A lysine on one of the helices of lactoylglutathione lyase, the enzyme also known as glyoxalase I, was the most distinctive residue of this binding site, offering a positive charge at the end of a long hydrocarbon stem. Nearby lay a second helix that ended in a run of small residues, glycine, alanine and glycine. A 91-residue minibinder was modelled across both. All structures and outcomes here were computed, so the verdicts reflect predicted interfaces and not measured affinities.

Target sequence: MRLLHTMIRVGDLQRSIDFYTKVLGMRLLRTSENPEYKYSLAFVGYSDESEGAVIELTYNWGTDSYEMGTAFGHLALGVDDVAATCDSIRGAGGKVTREAGPVKGGTTVIAFVEDPDGYKIELIENKHAGQGLGK

Starting binder sequence: QKKKSEEELKKEYLKLYKFYKGNANAAFYVLLYDYLSENFGLEQDDTLFFYGYLEKGSKSSKIKKKAAKKVKAKLSKKDIKKLLRVRKILQ

A model of the two together, with the target as the first chain:
Amino acid sequence: MRLLHTMIRVGDLQRSIDFYTKVLGMRLLRTSENPEYKYSLAFVGYSDESEGAVIELTYNWGTDSYEMGTAFGHLALGVDDVAATCDSIRGAGGKVTREAGPVKGGTTVIAFVEDPDGYKIELIENKHAGQGLGK
Amino acid sequence: QKKKSEEELKKEYLKLYKFYKGNANAAFYVLLYDYLSENFGLEQDDTLFFYGYLEKGSKSSKIKKKAAKKVKAKLSKKDIKKLLRVRKILQ
């Protein structure tokens, strides 16, 4: 078994594609539409779908927002410089919800940002960047 | 490919500003990303950290300074000043 993707529902597909690709540096891997069920999909990730898990962005036609609720935690991304990445994401119109600093009870530097729909994203310092994945 | 003029960039920035519902930072970042990618082949991280350098200048972190050096090796001072003038229409 392997994890293929995590799906999230978004209020505007191009807005989310722009964020995950242009701000977070993912690739747009594929798109599709289903006119019968009235939804559009985009798949974004740092690797090919055969190599690693990706994010499925789902736009249900006519729905521009969702209730986040209390059950969703976050996605996590490995980055080389958490503080600089936070500053740059903020400058690019993103939202920082926790500034760069050590995790509670440890020394690993983390931060939290939000995507355009309010999905939380944890940024975790990548001490293993030379290994290519930082996970 | 011909680079967009200052006037064409201002029009596109206002269009993106409307699309991003008044988020001027998101709008300008997307404009900058497209301009740098299309005309100079610059990558996402170069653009992201160059934009962070534009906010903080010479006091930026090492990664932002590195991105600025890459961008300045490909863009003229005239190109950079044009981008900064475009940015100011909504700042």

In the starting model, binder Y29, Y33 and D34 from helix 2 and Q44 from helix 3 gathered around that lysine, target K22. Binder helix 1 reached target Q14 and D18, while helices 3 and 4 covered the target stretch from D81 to A92. A script chose the swaps, making each variant from the best design so far.

## Variant 1: Y33Q

Swapping Y33 in binder helix 2 for glutamine made the design rank far lower than the start. The tyrosine had rested against target K22, and without it the binder could not be placed on the target with any certainty. A flat ring is a good partner for a lysine's stem, and a flexible amide was probably a poor substitute. Y33 stayed.

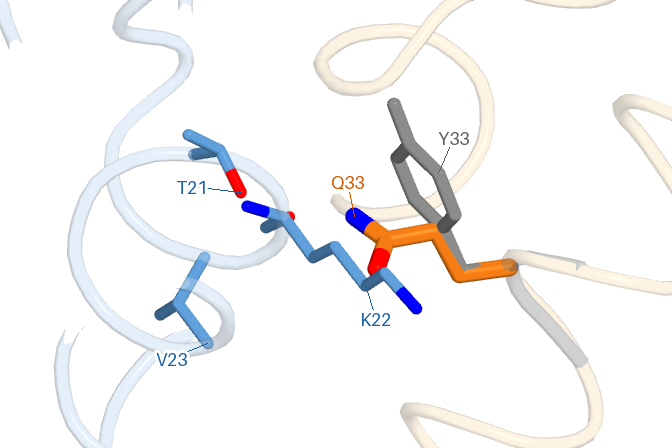
Y33Q laid onto the earlier design's pose near target T21, K22 and V23, with the old side chain in gray, the new one in orange and target residues in blue. Each close-up shows one of several predicted models, with close polar atoms joined by dashes; the text counts only contacts that most of the models share.

## Variant 2: K64H

With K64H in binder helix 4, the modelled interface improved. The lysine had leaned on target A84 and formed a salt bridge with target D87. Histidine gave up that bridge but kept the packing, and it hydrogen-bonded to target S88 and the backbone of A84. A compact ring with polar nitrogens seemed to suit this surface, and the variant became the best design so far.

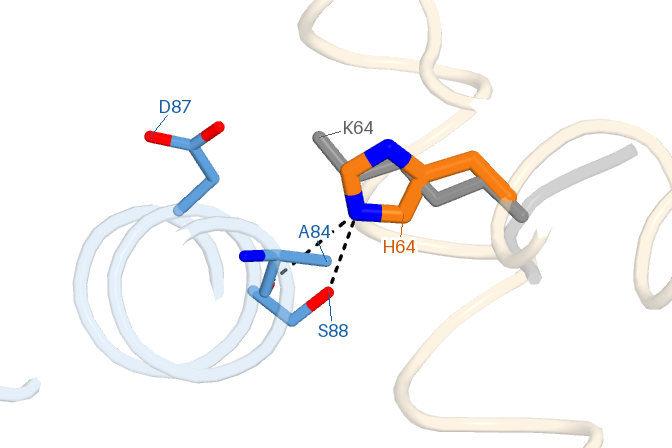
K64H beside target A84, D87 and S88.

## Variant 3: K21S+N25H+A26T+D34A

Predicted binding was sharply reduced by K21S+N25H+A26T+D34A, which altered binder helix 2 and the loop before it. No reliable arrangement of the complex emerged. D34A removed the salt bridge to target K22, while binder positions 25 and 26 gained bulk close to target A92 and G93. Either could have hurt, but the effects could not be separated, and all four swaps were dropped.

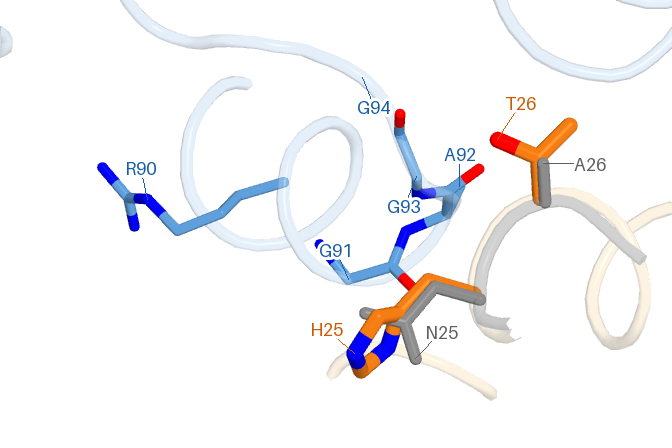
A26T and N25H laid onto the earlier design's pose, next to target R90 through G94.

## Variant 4: Y20W

Y20W, in binder helix 1, left predicted binding essentially unchanged. Tyrosine had lain against target R15 and hydrogen-bonded to target D18. Tryptophan kept the first contact, lost the second and reached target P116. The added packing may have offset the missing bond, and the design retained Y20.

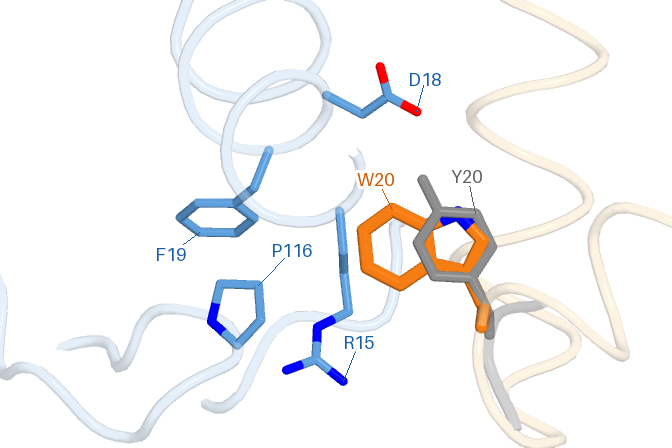
Y20W among target R15, D18, F19 and P116.

## Variant 5: A26V

The variant with A26V in binder helix 2 ranked about level with the best design so far. Alanine had only grazed target A92 and G93. Valine settled against G93 and made a backbone-to-backbone hydrogen bond with A92, but binder N23 lost its bond to the backbone of target G93. This looked like an even trade, and it was not carried forward.

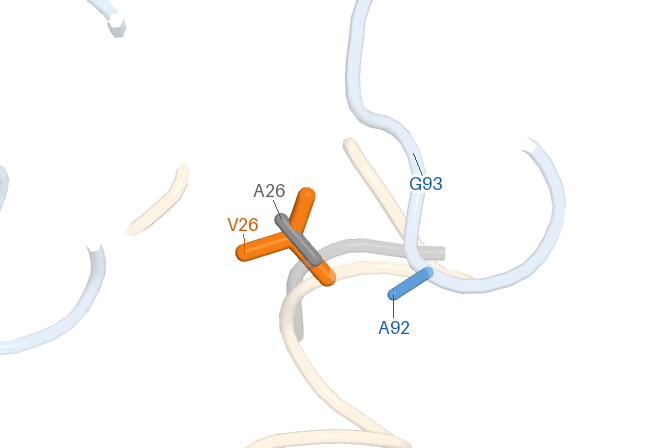
A26V next to target A92 and G93.

## Variant 6: N25G

N25G, early in binder helix 2, was expected to give a stronger binder. The contacts did not explain why: asparagine had merely brushed target R90 through G93, and glycine made similarly faint contact with G91 through G93. Removing the side chain may have let the two backbones fit together more comfortably. G25 joined H64 in the best design so far.

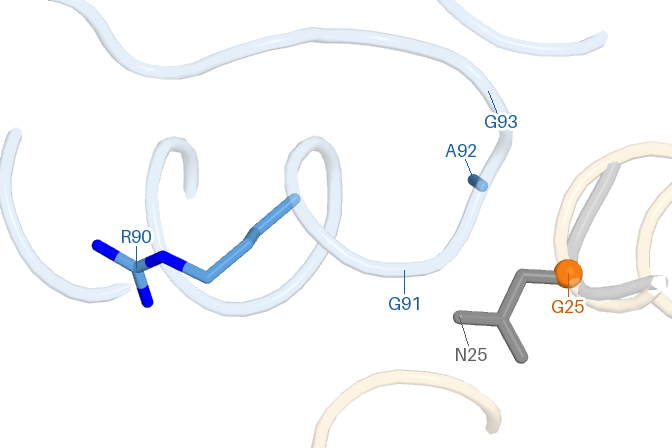
N25G facing target R90, G91, A92 and G93.

## Variant 7: Y51F

The ranking hardly moved when Y51 in binder helix 3 became phenylalanine. Both rings covered target G91 and A92, although the tyrosine's hydrogen bond to the G91 backbone disappeared. That bond appeared dispensable as long as a ring still lay over these small residues. Y51 was kept.

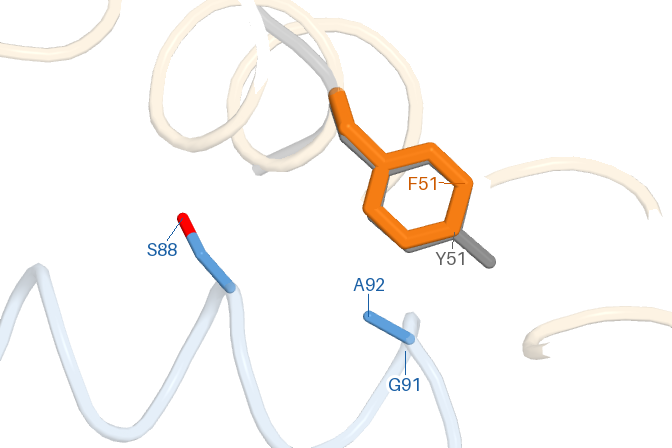
Y51F with target S88, G91 and A92.

## Variant 8: Y20F+D34L+Y51W+E55K

The modelled interface deteriorated badly under Y20F+D34L+Y51W+E55K, spread over the binder's first three helices. F20 lacked the hydroxyl to bond with target D18, and L34 could form no salt bridge with target K22. W51 preserved the tyrosine's contacts, K55 leaned on target G91, and some packing appeared elsewhere. The lost polar pairings were plausible culprits, though neither was isolated, and the set was discarded.

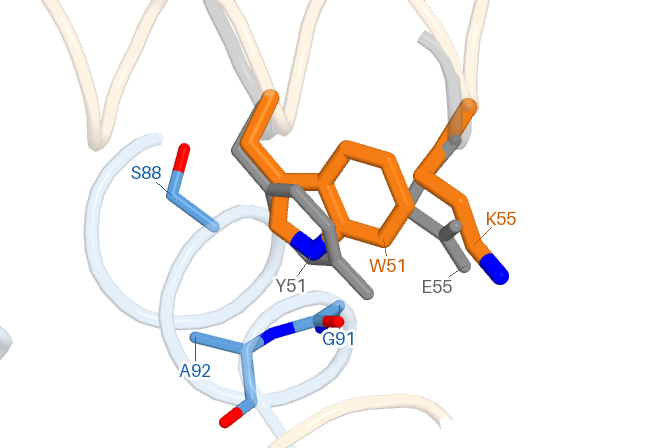
Y51W and E55K near target S88, G91 and A92.

## Variant 9: K3E+L48F+F49Y+Y51F

Combining K3E, near the binder's N-terminus, with L48F+F49Y+Y51F in helix 3 made no appreciable difference to predicted binding. Binder L48 had contacted target S88, and phenylalanine extended that reach to target V23, T85 and I89. Meanwhile, Y49 loosened its hold on target A84, and binder I63 came off target D81. F51 still covered target G91 and A92, and position 3 had no lasting contact. Gains and losses may have cancelled, and nothing was adopted.

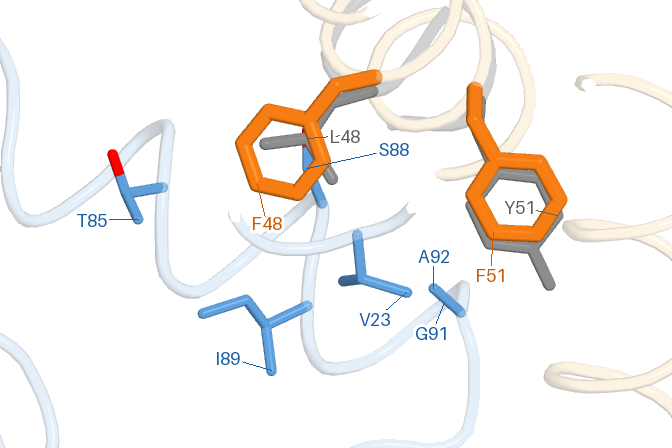
L48F and Y51F against target V23, T85, S88, I89, G91 and A92.

## Variant 10: F19S+Y33H+Y51P+K82M

F19S+Y33H+Y51P+K82M was predicted to destabilize the complex severely, and no dependable binding position was found. Binder F19, Y33 and Y51 had rested on target Q14, K22 and the G91–A92 pair, respectively, while binder K82 had no regular partner. Proline both removed a ring and risked distorting helix 3, which made it a natural suspect, but serine also took a ring from helix 1. None of the swaps was kept.

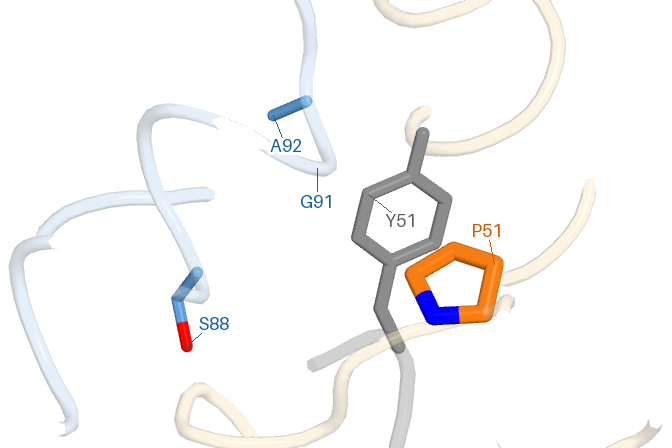
Y51P shown with target S88, G91 and A92.

## Variant 11: L48F+E55Y+S60A+I63V

The design ranked higher with L48F+E55Y+S60A+I63V, running from binder helix 3 through a loop into helix 4. F48 again spanned target V23, T85, S88 and I89. Y55 lay against target R90 and G91, where glutamate had hardly made contact. A60 had no persistent partner, and the shorter V63 eased away from target D81.

Elsewhere, binder N23 gained packing with target G93 and binder Q44 engaged target K22, although binder Y51 lost its hydrogen bond. The two new rings were the likeliest contributors, since both covered more of the target, but neither could be credited alone. All four swaps entered the best design so far.

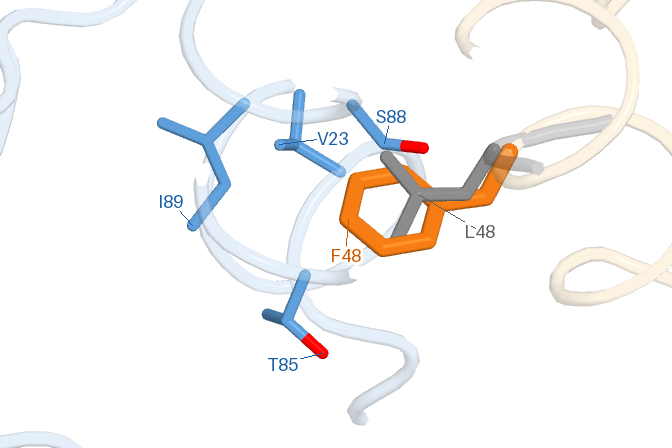
L48F amid target V23, T85, S88 and I89.

## Variant 12: Y33H

Tried alone, Y33H in binder helix 2 left the modelled interface about as good as before. Histidine lay against target K22 just as tyrosine had. Set beside the glutamine result, this suggested that the position needed a flat aromatic ring more than tyrosine in particular. It also made Y33H an unlikely sole cause of the drop in variant 10. Y33 remained.

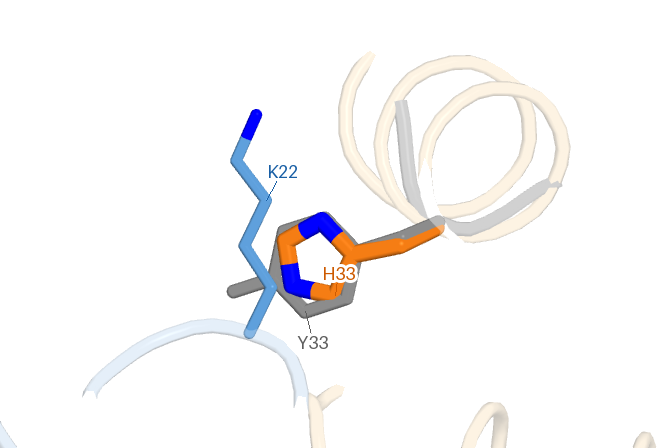
Y33H alongside target K22.

## Variant 13: Q44N

Shortening Q44 in binder helix 3 to asparagine reduced predicted binding. Glutamine had hydrogen-bonded to the backbones of target K22 and V23 while touching target K22 and G25. Asparagine kept the G25 contact but bonded to the backbone of target T21 instead. With one less methylene, the same amide apparently could not reach its former partners, and Q44 was retained.

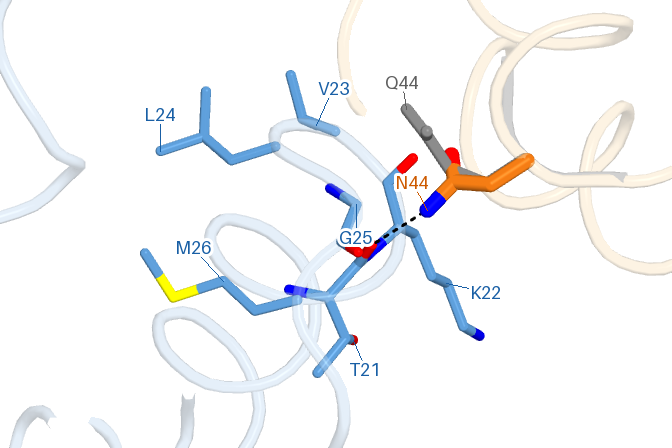
Q44N beside the target stretch from T21 to M26.

## Variant 14: D45E

D45E, one position further along binder helix 3, ranked much the same as the best design so far. Neither acid made consistent contact with the target, so lengthening the side chain while keeping its charge probably changed little that mattered. The swap was left out.

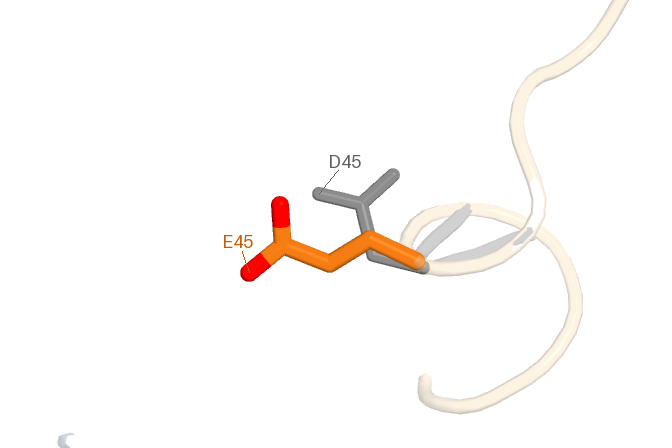
D45E on the binder, with no target residue close enough to be drawn.

## Variant 15: H64N

A weaker binder was expected from H64N in helix 4. Histidine had sat against target A84 and D87, with hydrogen bonds to target S88 and the A84 backbone. Asparagine only skimmed A84 and S88. Although it can also donate and accept hydrogen bonds, it seemed too small to bridge this gap, and H64 stayed.

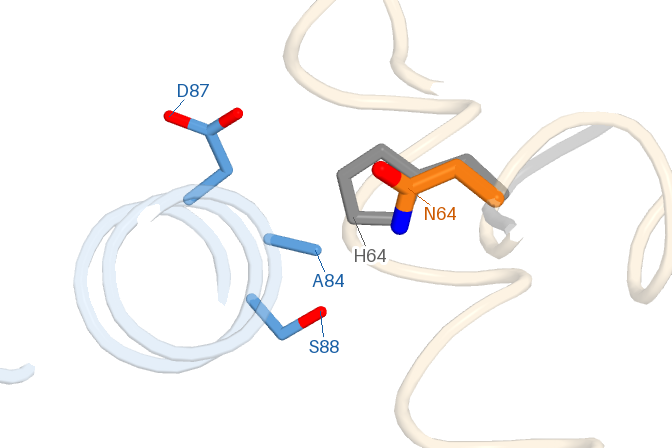
H64N near target A84, D87 and S88.

## Variant 16: A26G

The modelled interface deteriorated with A26G in binder helix 2. Both residues made the same backbone-to-backbone hydrogen bond with target A92, so the contacts offered no explanation. Glycine favors helices less than alanine does, and a second one directly after binder G25 may have made the segment too flexible. A26 was kept.

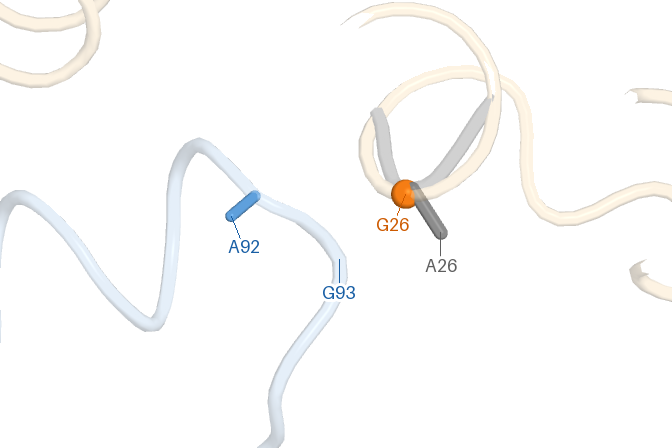
A26G opposite target A92 and G93.

## Variant 17: G25N+T47I+F48L+Y55Q

G25N+T47I+F48L+Y55Q, in binder helices 2 and 3, ranked lower. Leucine at 48 held on to target S88 but lost V23, T85 and I89. Q55 gained a hydrogen bond to the backbone of target G91 while giving up target R90. The restored N25 pressed on target G91, binder N23 lost its packing with target G93, and position 47 remained out of steady contact. Undoing earlier changes plausibly cost their benefit, though the share of each was unknown. The variant was set aside.

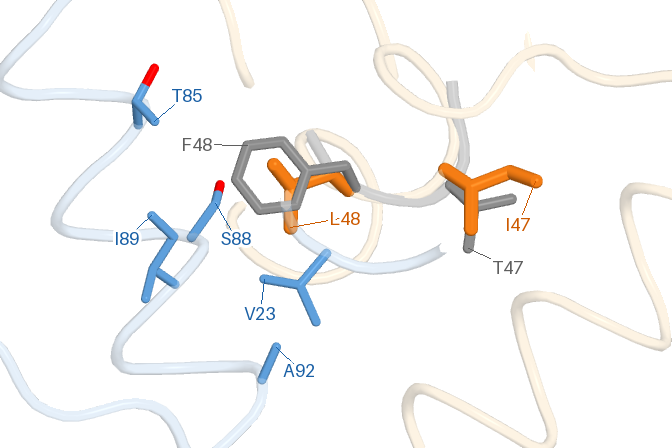
F48L and T47I with target V23, T85, S88, I89 and A92.

## Variant 18: Y51W

Predicted binding held steady with Y51W alone in binder helix 3. Tryptophan covered target G91 and A92 and added a hydrogen bond to the G91 backbone, without evident benefit. Three aromatic residues had now performed alike here, which pointed to the other swaps as the trouble in variant 8. The design continued with Y51.

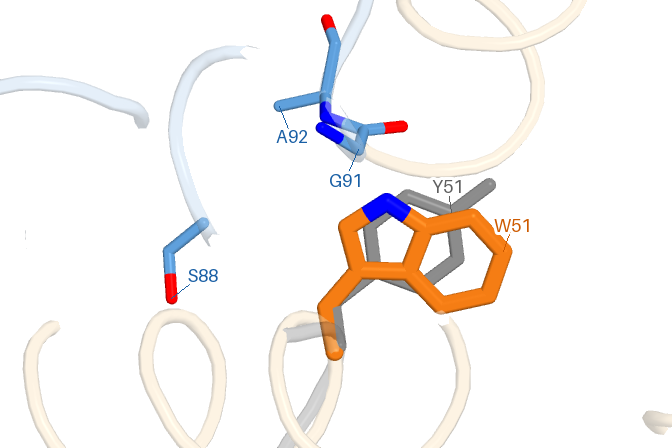
Y51W over target S88, G91 and A92.

## Variant 19: F48Y

Adding a single hydroxyl through F48Y in binder helix 3 was predicted to destabilize the complex greatly. Tyrosine still touched target V23, T85, S88 and I89, and even gained a hydrogen bond to the T85 backbone, so the contacts alone did not account for the drop. Burying a polar group beside valine and isoleucine may have cost more in lost hydration or crowding than the bond repaid. F48 stayed.

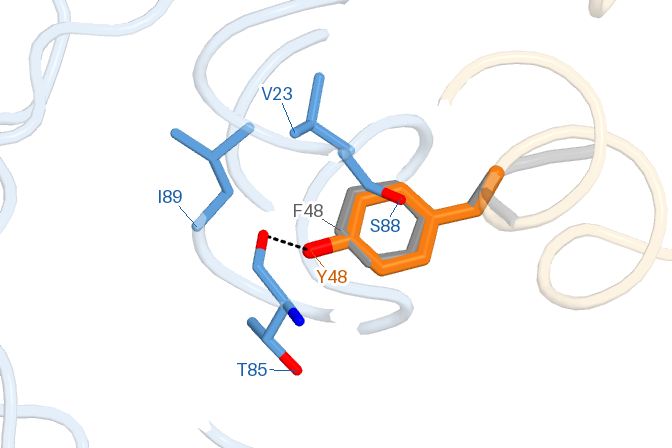
F48Y among target V23, T85, S88 and I89.

## The final design

The best design overall was variant 11, which carried N25G+L48F+E55Y+S60A+I63V+K64H relative to the start. It ranked far higher than the starting binder, and its interface was predicted with confidence.

Final binder sequence: QKKKSEEELKKEYLKLYKFYKGNAGAAFYVLLYDYLSENFGLEQDDTFFFYGYLYKGSKASKVHKKAAKKVKAKLSKKDIKKLLRVRKILQ

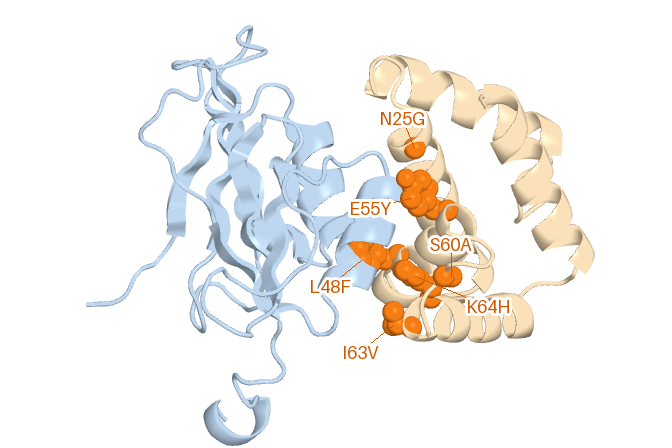
The whole final complex, with the target in pale blue, the binder in pale orange and the side chains that differ from the start as orange spheres.

Around target K22, the predictions favored an aromatic ring at binder position 33, either tyrosine or histidine, and a glutamine at 44 long enough to reach the backbones of target K22 and V23. Binder Y29 and the D34 salt bridge completed that cluster, although Y29 was never varied and D34 changed only alongside other swaps. At the edges, binder F19 and Y20 met target R15 and its neighbors, and binder K56 paired with target D87.

Along the other target helix, the models preferred phenylalanine at binder 48, against target V23, T85, S88 and I89, and histidine at 64, bonding to target A84 and S88. Over the small residues at that helix's end, binder 51 accepted phenylalanine, tyrosine or tryptophan, and tyrosine at 55 belonged to the best combination. Glycine was favored at binder 25, with alanine or valine at 26.

The predictions argued against a hydroxyl on the ring at binder 48, glutamine at 33, asparagine at 44 or 64, and glycine at 26. More tentatively, because those swaps came in groups, they also discouraged removing the acid at 34 or putting proline at 51.